Antibody Fv designs against UPF0127 protein PYRAB11210

The starting design was an antibody Fv modelled against UPF0127 protein PYRAB11210 from Pyrococcus abyssi, with loops from both chains spread over a surface rich in aromatic residues. Nothing was measured experimentally; all structures and binding effects were computational predictions.

Target: MGVIINESKSVKWEGKVEIADNFIKRAFGFMLRNPGHALIFILPFETRFNATIHGFFMLKSIDVIFLDSEKTVVDVTTLRPWRIYVPKKAAKYVIEGPVGLRKVLKVEVGDKVEWIT

Starting design: VH: QVQLVESGGGVVRPGRSLRLSCAASGFTFSDAMMNWVRQAPGKGLEWVAYILFDGRSKYYRDSVKGRFTISRDDSKNTLYLQMNSLRTEDTAVYYCARHPNKERYKYESGSIKSVWGLGTTVTVSS VL: DIVMTQSPLSLSVTPGEPASISCRSSQSDPDDDQKSAIDWYLQKPGHSPQLLIYLVFYRASGVPDRFSGSGSGTEYTLKISRVEAEDVGVYYCMQFDEGSLTFGQGTKLEIK

In silico complex, binder last:
Amino acid sequence: MGVIINESKSVKWEGKVEIADNFIKRAFGFMLRNPGHALIFILPFETRFNATIHGFFMLKSIDVIFLDSEKTVVDVTTLRPWRIYVPKKAAKYVIEGPVGLRKVLKVEVGDKVEWIT
Amino acid sequence: QVQLVESGGGVVRPGRSLRLSCAASGFTFSDAMMNWVRQAPGKGLEWVAYILFDGRSKYYRDSVKGRFTISRDDSKNTLYLQMNSLRTEDTAVYYCARHPNKERYKYESGSIKSVWGLGTTVTVSS
Amino acid sequence: DIVMTQSPLSLSVTPGEPASISCRSSQSDPDDDQKSAIDWYLQKPGHSPQLLIYLVFYRASGVPDRFSGSGSGTEYTLKISRVEAEDVGVYYCMQFDEGSLTFGQGTKLEIK
Repeated sequence: MGVIINESKSVKWEGKVEIADNFIKRAFGFMLRNPGHALIFILPFETRFNATIHGFFMLKSIDVIFLDSEKTVVDVTTLRPWRIYVPKKAAKYVIEGPVGLRKVLKVEVGDKVEWIT
Repeated sequence: QVQLVESGGGVVRPGRSLRLSCAASGFTFSDAMMNWVRQAPGKGLEWVAYILFDGRSKYYRDSVKGRFTISRDDSKNTLYLQMNSLRTEDTAVYYCARHPNKERYKYESGSIKSVWGLGTTVTVSS
Repeated sequence: DIVMTQSPLSLSVTPGEPASISCRSSQSDPDDDQKSAIDWYLQKPGHSPQLLIYLVFYRASGVPDRFSGSGSGTEYTLKISRVEAEDVGVYYCMQFDEGSLTFGQGTKLEIK
């Protein structure tokens, strides 16, 4: 169990929070599944085009929060199944979760986000 | 070295069956989504079927549904295509191909390699 | 079912000149922020197809940087900034969507 915190707005989302620290999590994410928890990707460097996400085989949309290397929100989207999304700015961290995550966290571009796994 | 080798093609009469095999080596087969793609003589590429890593999620072009079955045996690193009730319009070179889009995120250009076999020829004629 | 329509179907290019191939998806998309999954393949004479571009933009391993991809909505483009003799073959776009893969008809590129 864990928590995701929007420090800029003093709100949190509680639930299972995982780091994508093995191939299966990095490769498949929520493919063929309904997202029930948050999954955090740590990219090897801050990047825009290499932070592109695809929704192949997703059963439902997911909320996606893109963070720079200082954990500041740079972009937010609700990714639809079978679509590709290129973040509007370079990201180092990407948080995926169930639709509603971005609303609970009240995330906006410029907010500072942290997590505890 | 990454390699896909198809086999099982041949000449058969309409209504008969063939089973194609594709032997994979040089990568972790159990992590891959695998495809069959065909090309009739002098024609373009036509997708036939794919199967996900779970071995249960299978998808087919409409014209082969109910006649063809894709399957995989991860212990043998082998992809299969069972082709029943063959028709003359099924005549083609059949390619085995690994789908390139394995990861949710791409870290850099140049990280994905194209992996196709050389194909096996299926001829359906009376 | 998605239909992918390529244009042109045949292209004759002087070496060193640019080339452009377009691909239109029959599937409409009201959200321009999220793109269709478009790949591009080249089949050289007598060879199996090879991946050039995946996920609209990204070059496959070993593909020269004179190849680039772009697009959004229903219209996607492959560009070759300077055509070389080794680029001869048939180019295919492919869309991956909702349990199917669909190739375009192919564009034959020849050297003039």

Residues were numbered sequentially along each chain. In CDR-H3, heavy-chain Arg104 formed a salt bridge with target Glu96, while heavy-chain Tyr105 hydrogen-bonded to the same glutamate and lay among target Phe41, Leu43, Ala51, Ile53 and Val94. CDR-L1 ran along the target from Thr77 to Thr78 and on to Tyr85, and both chains met an aromatic patch formed by target Phe56, Phe57 and Trp82. Each design was built from and compared with the reference, meaning the best design so far, initially the start.

1. With valine in place of light-chain Lys35, the predicted interaction was preserved. Both residues rested against target Ile84 and shared a backbone hydrogen bond with it, a bond that needs no particular side chain. The reference was unchanged.

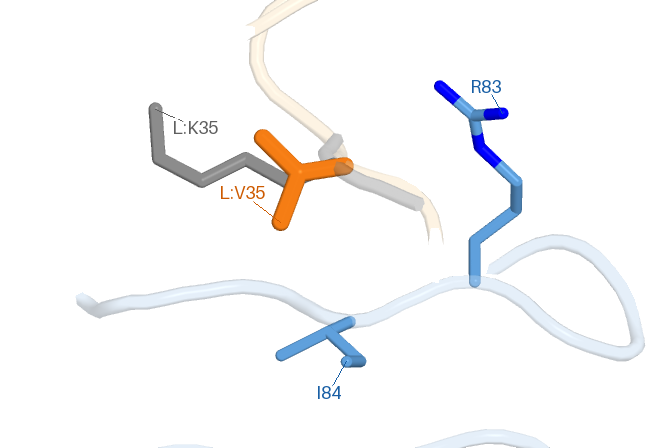
Valine (orange) in place of light-chain Lys35 (gray), with target Arg83 and Ile84 in blue. These views use one predicted model apiece and draw its polar contacts as dashes; the text counts only contacts that most of the models share.

2. With tryptophan in place of heavy-chain Lys102 and tyrosine in place of light-chain Phe96, computed binding came out about equal to the reference. The lysine had only grazed the target, whereas tryptophan reached target Phe56. Tyrosine kept the phenylalanine's contacts with target Phe56 and Trp82 but lost Phe57, so gain and loss may have cancelled. Neither substitution was kept.

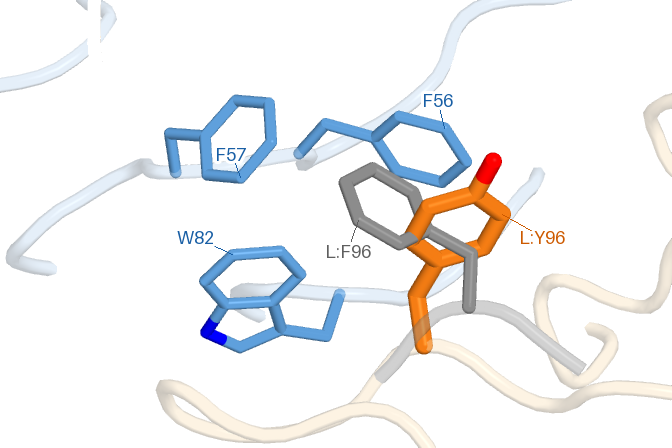
Tyrosine in place of light-chain Phe96, with target Phe56, Phe57 and Trp82.

3. Valine in place of light-chain Lys35, with serines in place of light-chain Phe96 and Asp97, was predicted to be equivalent to the reference. Valine again held target Ile84. In CDR-L3, Ser96 retained only Trp82 of the target's aromatic patch, and Ser97 gave up the salt bridge to target Arg83. New heavy-chain contacts with the patch may have compensated. The reference stood.

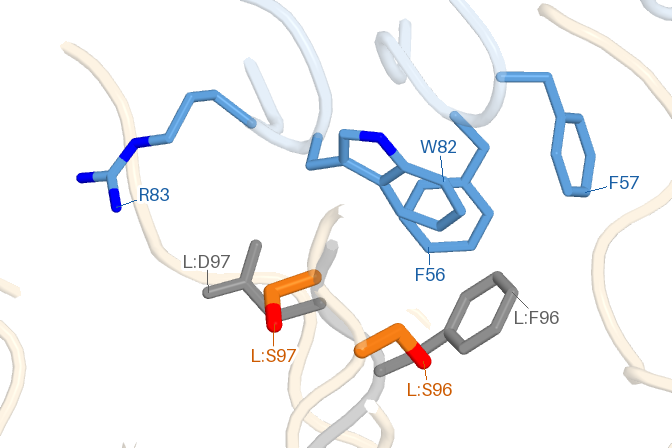
Serines in place of light-chain Phe96 and Asp97, with target Phe56, Phe57, Trp82 and Arg83.

4. The design with valine in place of light-chain Ser36 gained predicted affinity. This CDR-L1 serine had scarcely reached target Ile84. Valine leaned against target Arg83, which also gained a hydrogen bond from the backbone of light-chain Asp29. The branched, nonpolar side chain plausibly suited the arginine's hydrocarbon stem and steadied the loop. This design became the reference.

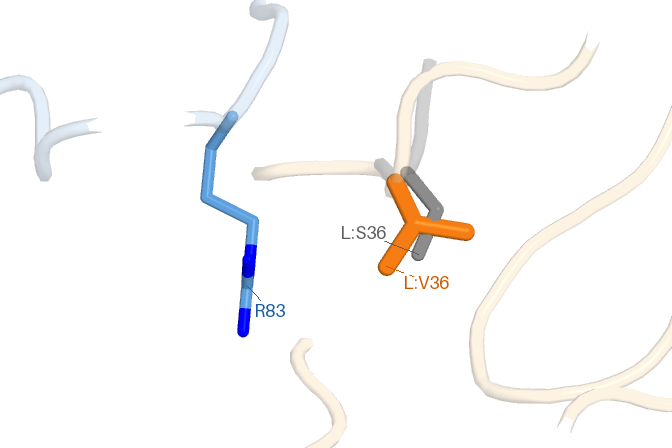
Valine in place of light-chain Ser36, with target Arg83.

5. For histidine in place of heavy-chain Lys106 and phenylalanine in place of light-chain Tyr58, expected binding was probably weaker than the reference's. Histidine kept a backbone hydrogen bond with target Thr52 and exchanged packing against target Asn50 for another. Phenylalanine, in CDR-L2, stayed against target Phe49 and Thr52 but lacked the hydroxyl that had bonded to them. The effects could not be separated, and both substitutions were dropped.

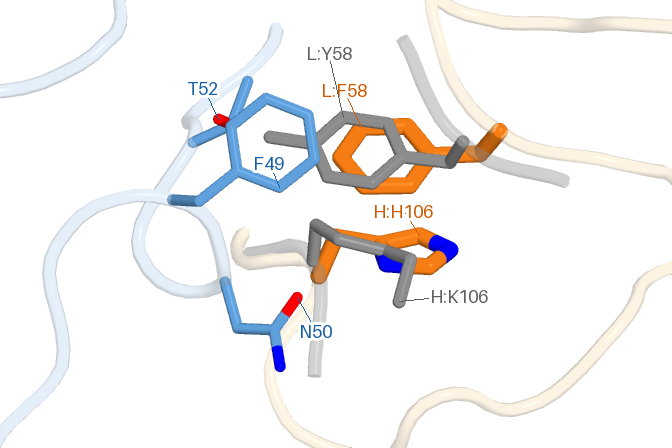
Phenylalanine in place of light-chain Tyr58 and histidine in place of heavy-chain Lys106, with target Phe49, Asn50 and Thr52.

6. Introducing glutamine in place of heavy-chain Glu103 and phenylalanine in place of light-chain Ala37 gave looser modelled binding. Glutamine stayed against target Ala27, and its backbone bonded to target His54. Alanine had met only target Phe56, while the ring also reached His54, Trp82, Arg83 and Ile84. However, light-chain Asp29 lost its links to target Arg80 and Arg83, suggesting that the bulk disturbed CDR-L1. Neither substitution was kept.

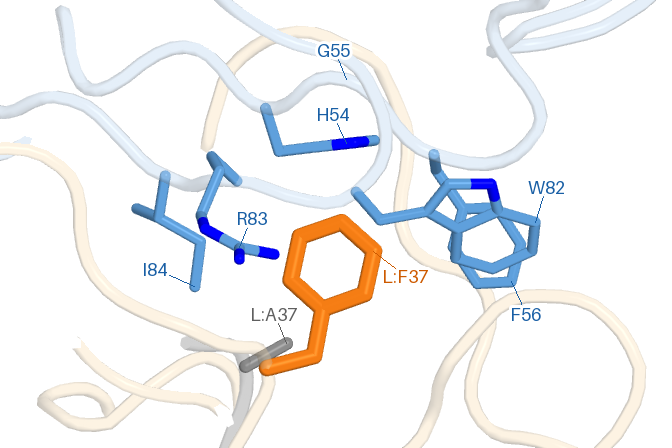
Phenylalanine in place of light-chain Ala37, with target His54, Phe56, Trp82, Arg83 and Ile84.

7. In the design with proline in place of heavy-chain Tyr107 and serine in place of light-chain Phe96, the predicted interaction was preserved. Proline, in CDR-H3, kept target Pro44 but lost Leu43; serine kept target Phe56 and Trp82 but lost Phe57, which heavy-chain Phe53 picked up. Neither original ring appeared essential. The reference stood.

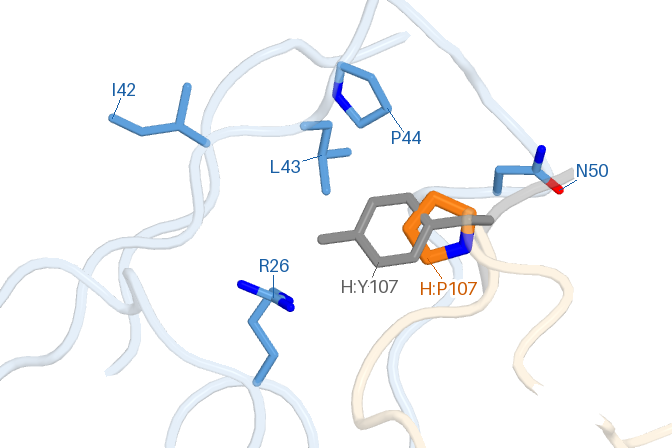
Proline in place of heavy-chain Tyr107, with target Leu43, Pro44 and Asn50.

8. With glycine in place of heavy-chain Glu108, leucine in place of light-chain Lys35 and phenylalanine in place of light-chain Tyr58, computed binding came out slightly stronger. Glycine shed the glutamate's marginal contacts with target Phe45 and Asn50, and leucine preserved the hold on target Ile84. Phenylalanine again lay against target Phe49 and Thr52 without hydrogen bonds. Elsewhere, light-chain Asp32 gained a salt bridge to target Arg80, but the contacts did not single out a cause. All three substitutions entered the reference.

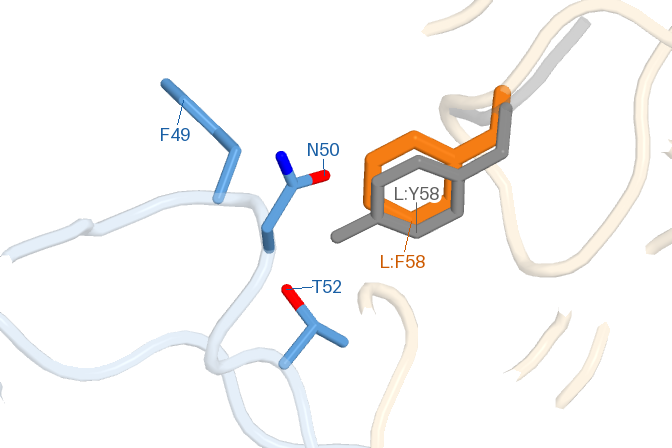
Phenylalanine in place of light-chain Tyr58, with target Phe49, Asn50 and Thr52.

9. Valine in place of light-chain Leu35 was predicted to be equivalent to the reference. The backbone bond and side-chain contact with target Ile84 persisted, consistent with a position indifferent among lysine, leucine and valine. Leucine stayed.

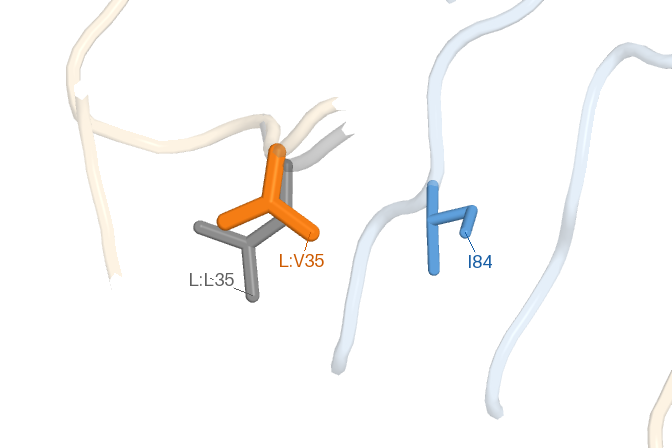
Valine in place of light-chain Leu35, with target Ile84.

10. The design with tyrosine in place of heavy-chain Arg56, proline in place of heavy-chain Tyr107 and glycine in place of light-chain Glu98 kept its predicted affinity. Heavy-chain position 56 made no lasting contact either way. Proline, which has no amide hydrogen, lost the backbone bond to target Asn50 and left target Leu43 and Pro44, lying against Asn50 and Thr52. Glycine largely released target Trp82. New CDR-H2 contacts with target Leu32 and Phe57 may have offset these losses. Nothing was carried forward.

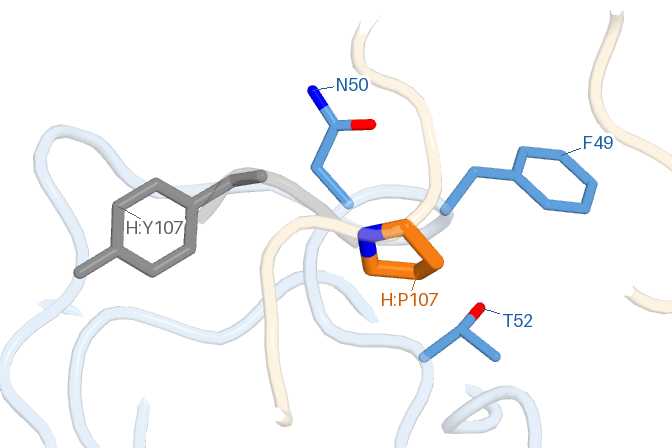
Proline in place of heavy-chain Tyr107, with target Phe49, Asn50 and Thr52 and the old binder laid onto the new pose.

11. For valines in place of heavy-chain Leu52 and light-chain Asp33, expected binding was on par with the reference's. The first, in CDR-H2, still touched target Phe57. The second remained against target Tyr85 but lost a salt bridge to target Lys88, which apparently contributed little. The reference was unchanged.

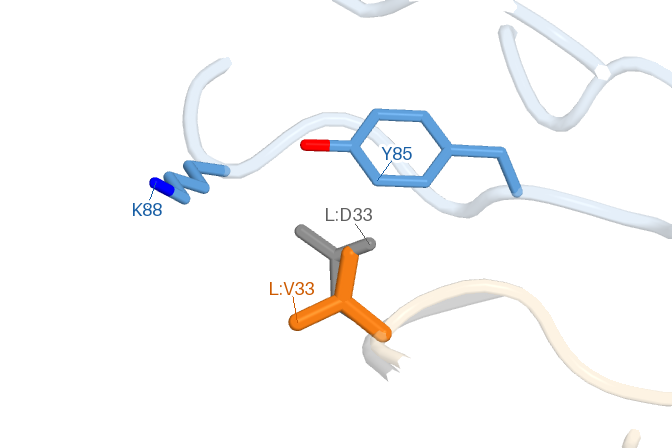
Valine in place of light-chain Asp33, with target Tyr85 and Lys88.

12. Introducing isoleucine in place of light-chain Ala37 and serine in place of light-chain Asp97 gave tighter modelled binding. Isoleucine extended the alanine's contact with target Phe56 to Trp82, Arg83 and Ile84. Serine lost the salt bridge to target Arg83 and most contact with Trp82. Isoleucine may have filled a space too tight for phenylalanine, although neither was tested alone. Both substitutions entered the reference.

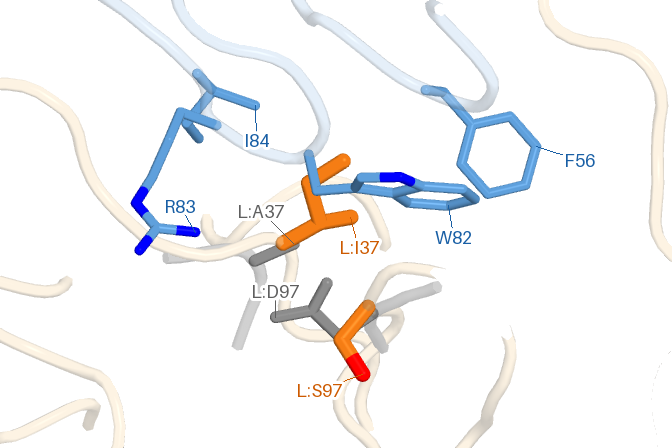
Isoleucine in place of light-chain Ala37 and serine in place of light-chain Asp97, with target Phe56, Trp82, Arg83 and Ile84.

13. In the design with tryptophan in place of heavy-chain His99 and isoleucine in place of light-chain Phe96, the predicted interaction was preserved. Tryptophan settled against target Phe56, which histidine had only brushed, and isoleucine maintained contact with target Phe56 and Trp82. CDR-H3 lost polar links to target Arg26, possibly cancelling any benefit. Neither substitution was kept.

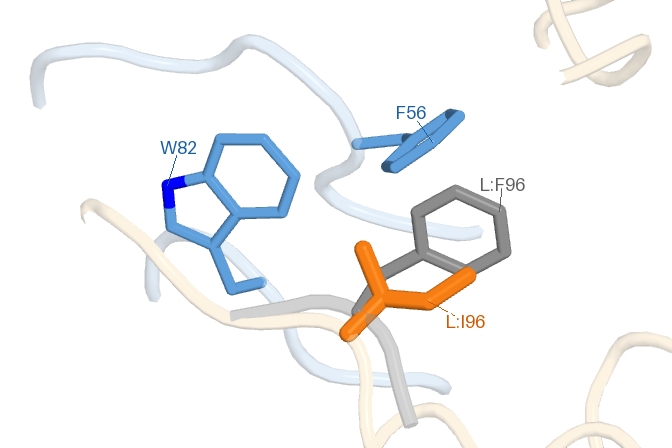
Isoleucine in place of light-chain Phe96, with target Phe56 and Trp82.

14. With phenylalanine in place of light-chain Leu101, computed binding came out about equal to the reference. This CDR-L3 leucine had made no consistent contact, whereas the ring reached target Phe57 and Trp82. Meanwhile heavy-chain Met33 left target Phe57 and heavy-chain Glu103 left target Arg26, suggesting an even trade. Leucine stayed.

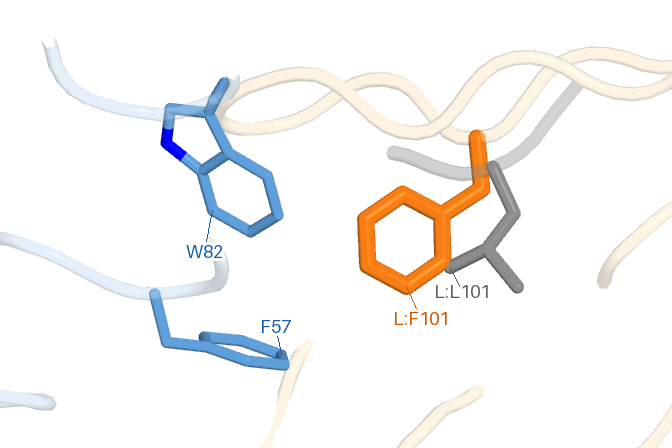
Phenylalanine in place of light-chain Leu101, with target Phe57 and Trp82.

15. Methionine in place of heavy-chain Leu52, with isoleucine in place of light-chain Asp32, was probably worse than the reference in predicted binding. Methionine kept target Phe57 and added Leu32. Isoleucine forfeited the salt bridge to target Arg80 and found no stable partner, making it the likelier liability. Both substitutions were dropped.

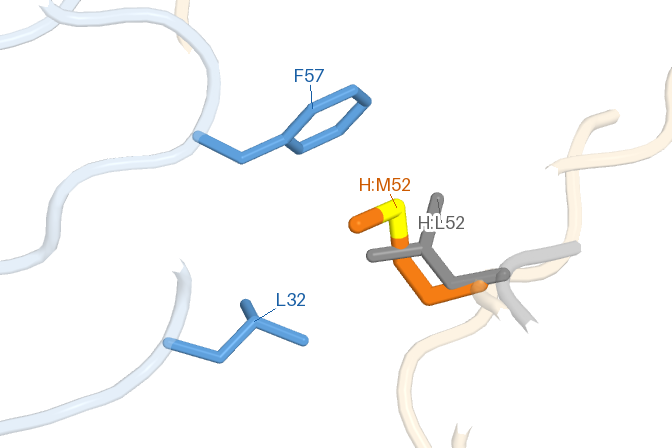
Methionine in place of heavy-chain Leu52, with target Leu32 and Phe57.

16. The design with lysine in place of heavy-chain Arg104 and tyrosine in place of light-chain Phe58 kept its predicted affinity, although the pose shifted. Arginine had engaged target Arg26, Phe41, His54 and Glu96; lysine met only target Phe23. Tyrosine regained its hydrogen bond to the backbone of target Phe49 but left Thr52. The contacts did not readily explain why so large a rearrangement was neutral. The reference stood.

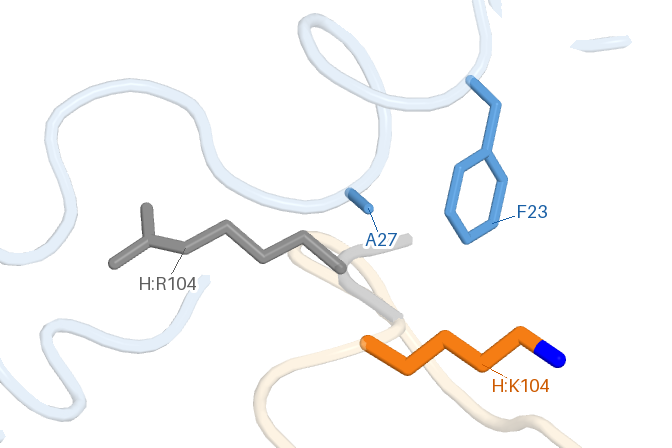
Lysine in place of heavy-chain Arg104, with target Phe23 and Ala27 and the old binder laid onto the new pose.

Design 12 was the best overall, with a confidently modelled interface and far better predicted binding than the start. It carried heavy-chain Gly108 and light-chain Leu35, Val36, Ile37, Phe58 and Ser97.

Final design: VH: QVQLVESGGGVVRPGRSLRLSCAASGFTFSDAMMNWVRQAPGKGLEWVAYILFDGRSKYYRDSVKGRFTISRDDSKNTLYLQMNSLRTEDTAVYYCARHPNKERYKYGSGSIKSVWGLGTTVTVSS VL: DIVMTQSPLSLSVTPGEPASISCRSSQSDPDDDQLVIIDWYLQKPGHSPQLLIYLVFFRASGVPDRFSGSGSGTEYTLKISRVEAEDVGVYYCMQFSEGSLTFGQGTKLEIK

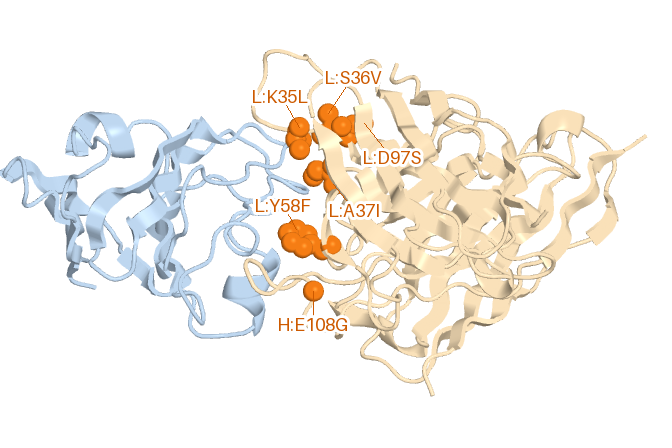
The final complex, with the target pale blue, the binder pale orange and side chains that differ from the start as orange spheres.

Overall, the predictions favored branched, nonpolar side chains where CDR-L1 met target Phe56, Trp82, Arg83 and Ile84. Valine at light-chain 36 had the cleanest support, while isoleucine at light-chain 37 improved the design as part of a pair. Around them, the favored interface retained the backbone bond from light-chain 35 to target Ile84, the hydrogen bonds of light-chain Gln34, an acid at light-chain 32 facing target Arg80, and an aromatic ring at light-chain 58 against target Phe49. Heavy-chain Arg104 and Tyr105 carried the contact around target Glu96, although the tyrosine was never varied and the arginine was replaceable in a shifted pose.

Light-chain positions 35 and 96 tolerated varied side chains, and extra aromatic bulk around the target's aromatic patch brought no predicted gain. On the evidence of paired substitutions, the predictions argued against a large ring at light-chain 37 and, less firmly, against removing the charge at light-chain 32 or placing histidine at heavy-chain 106.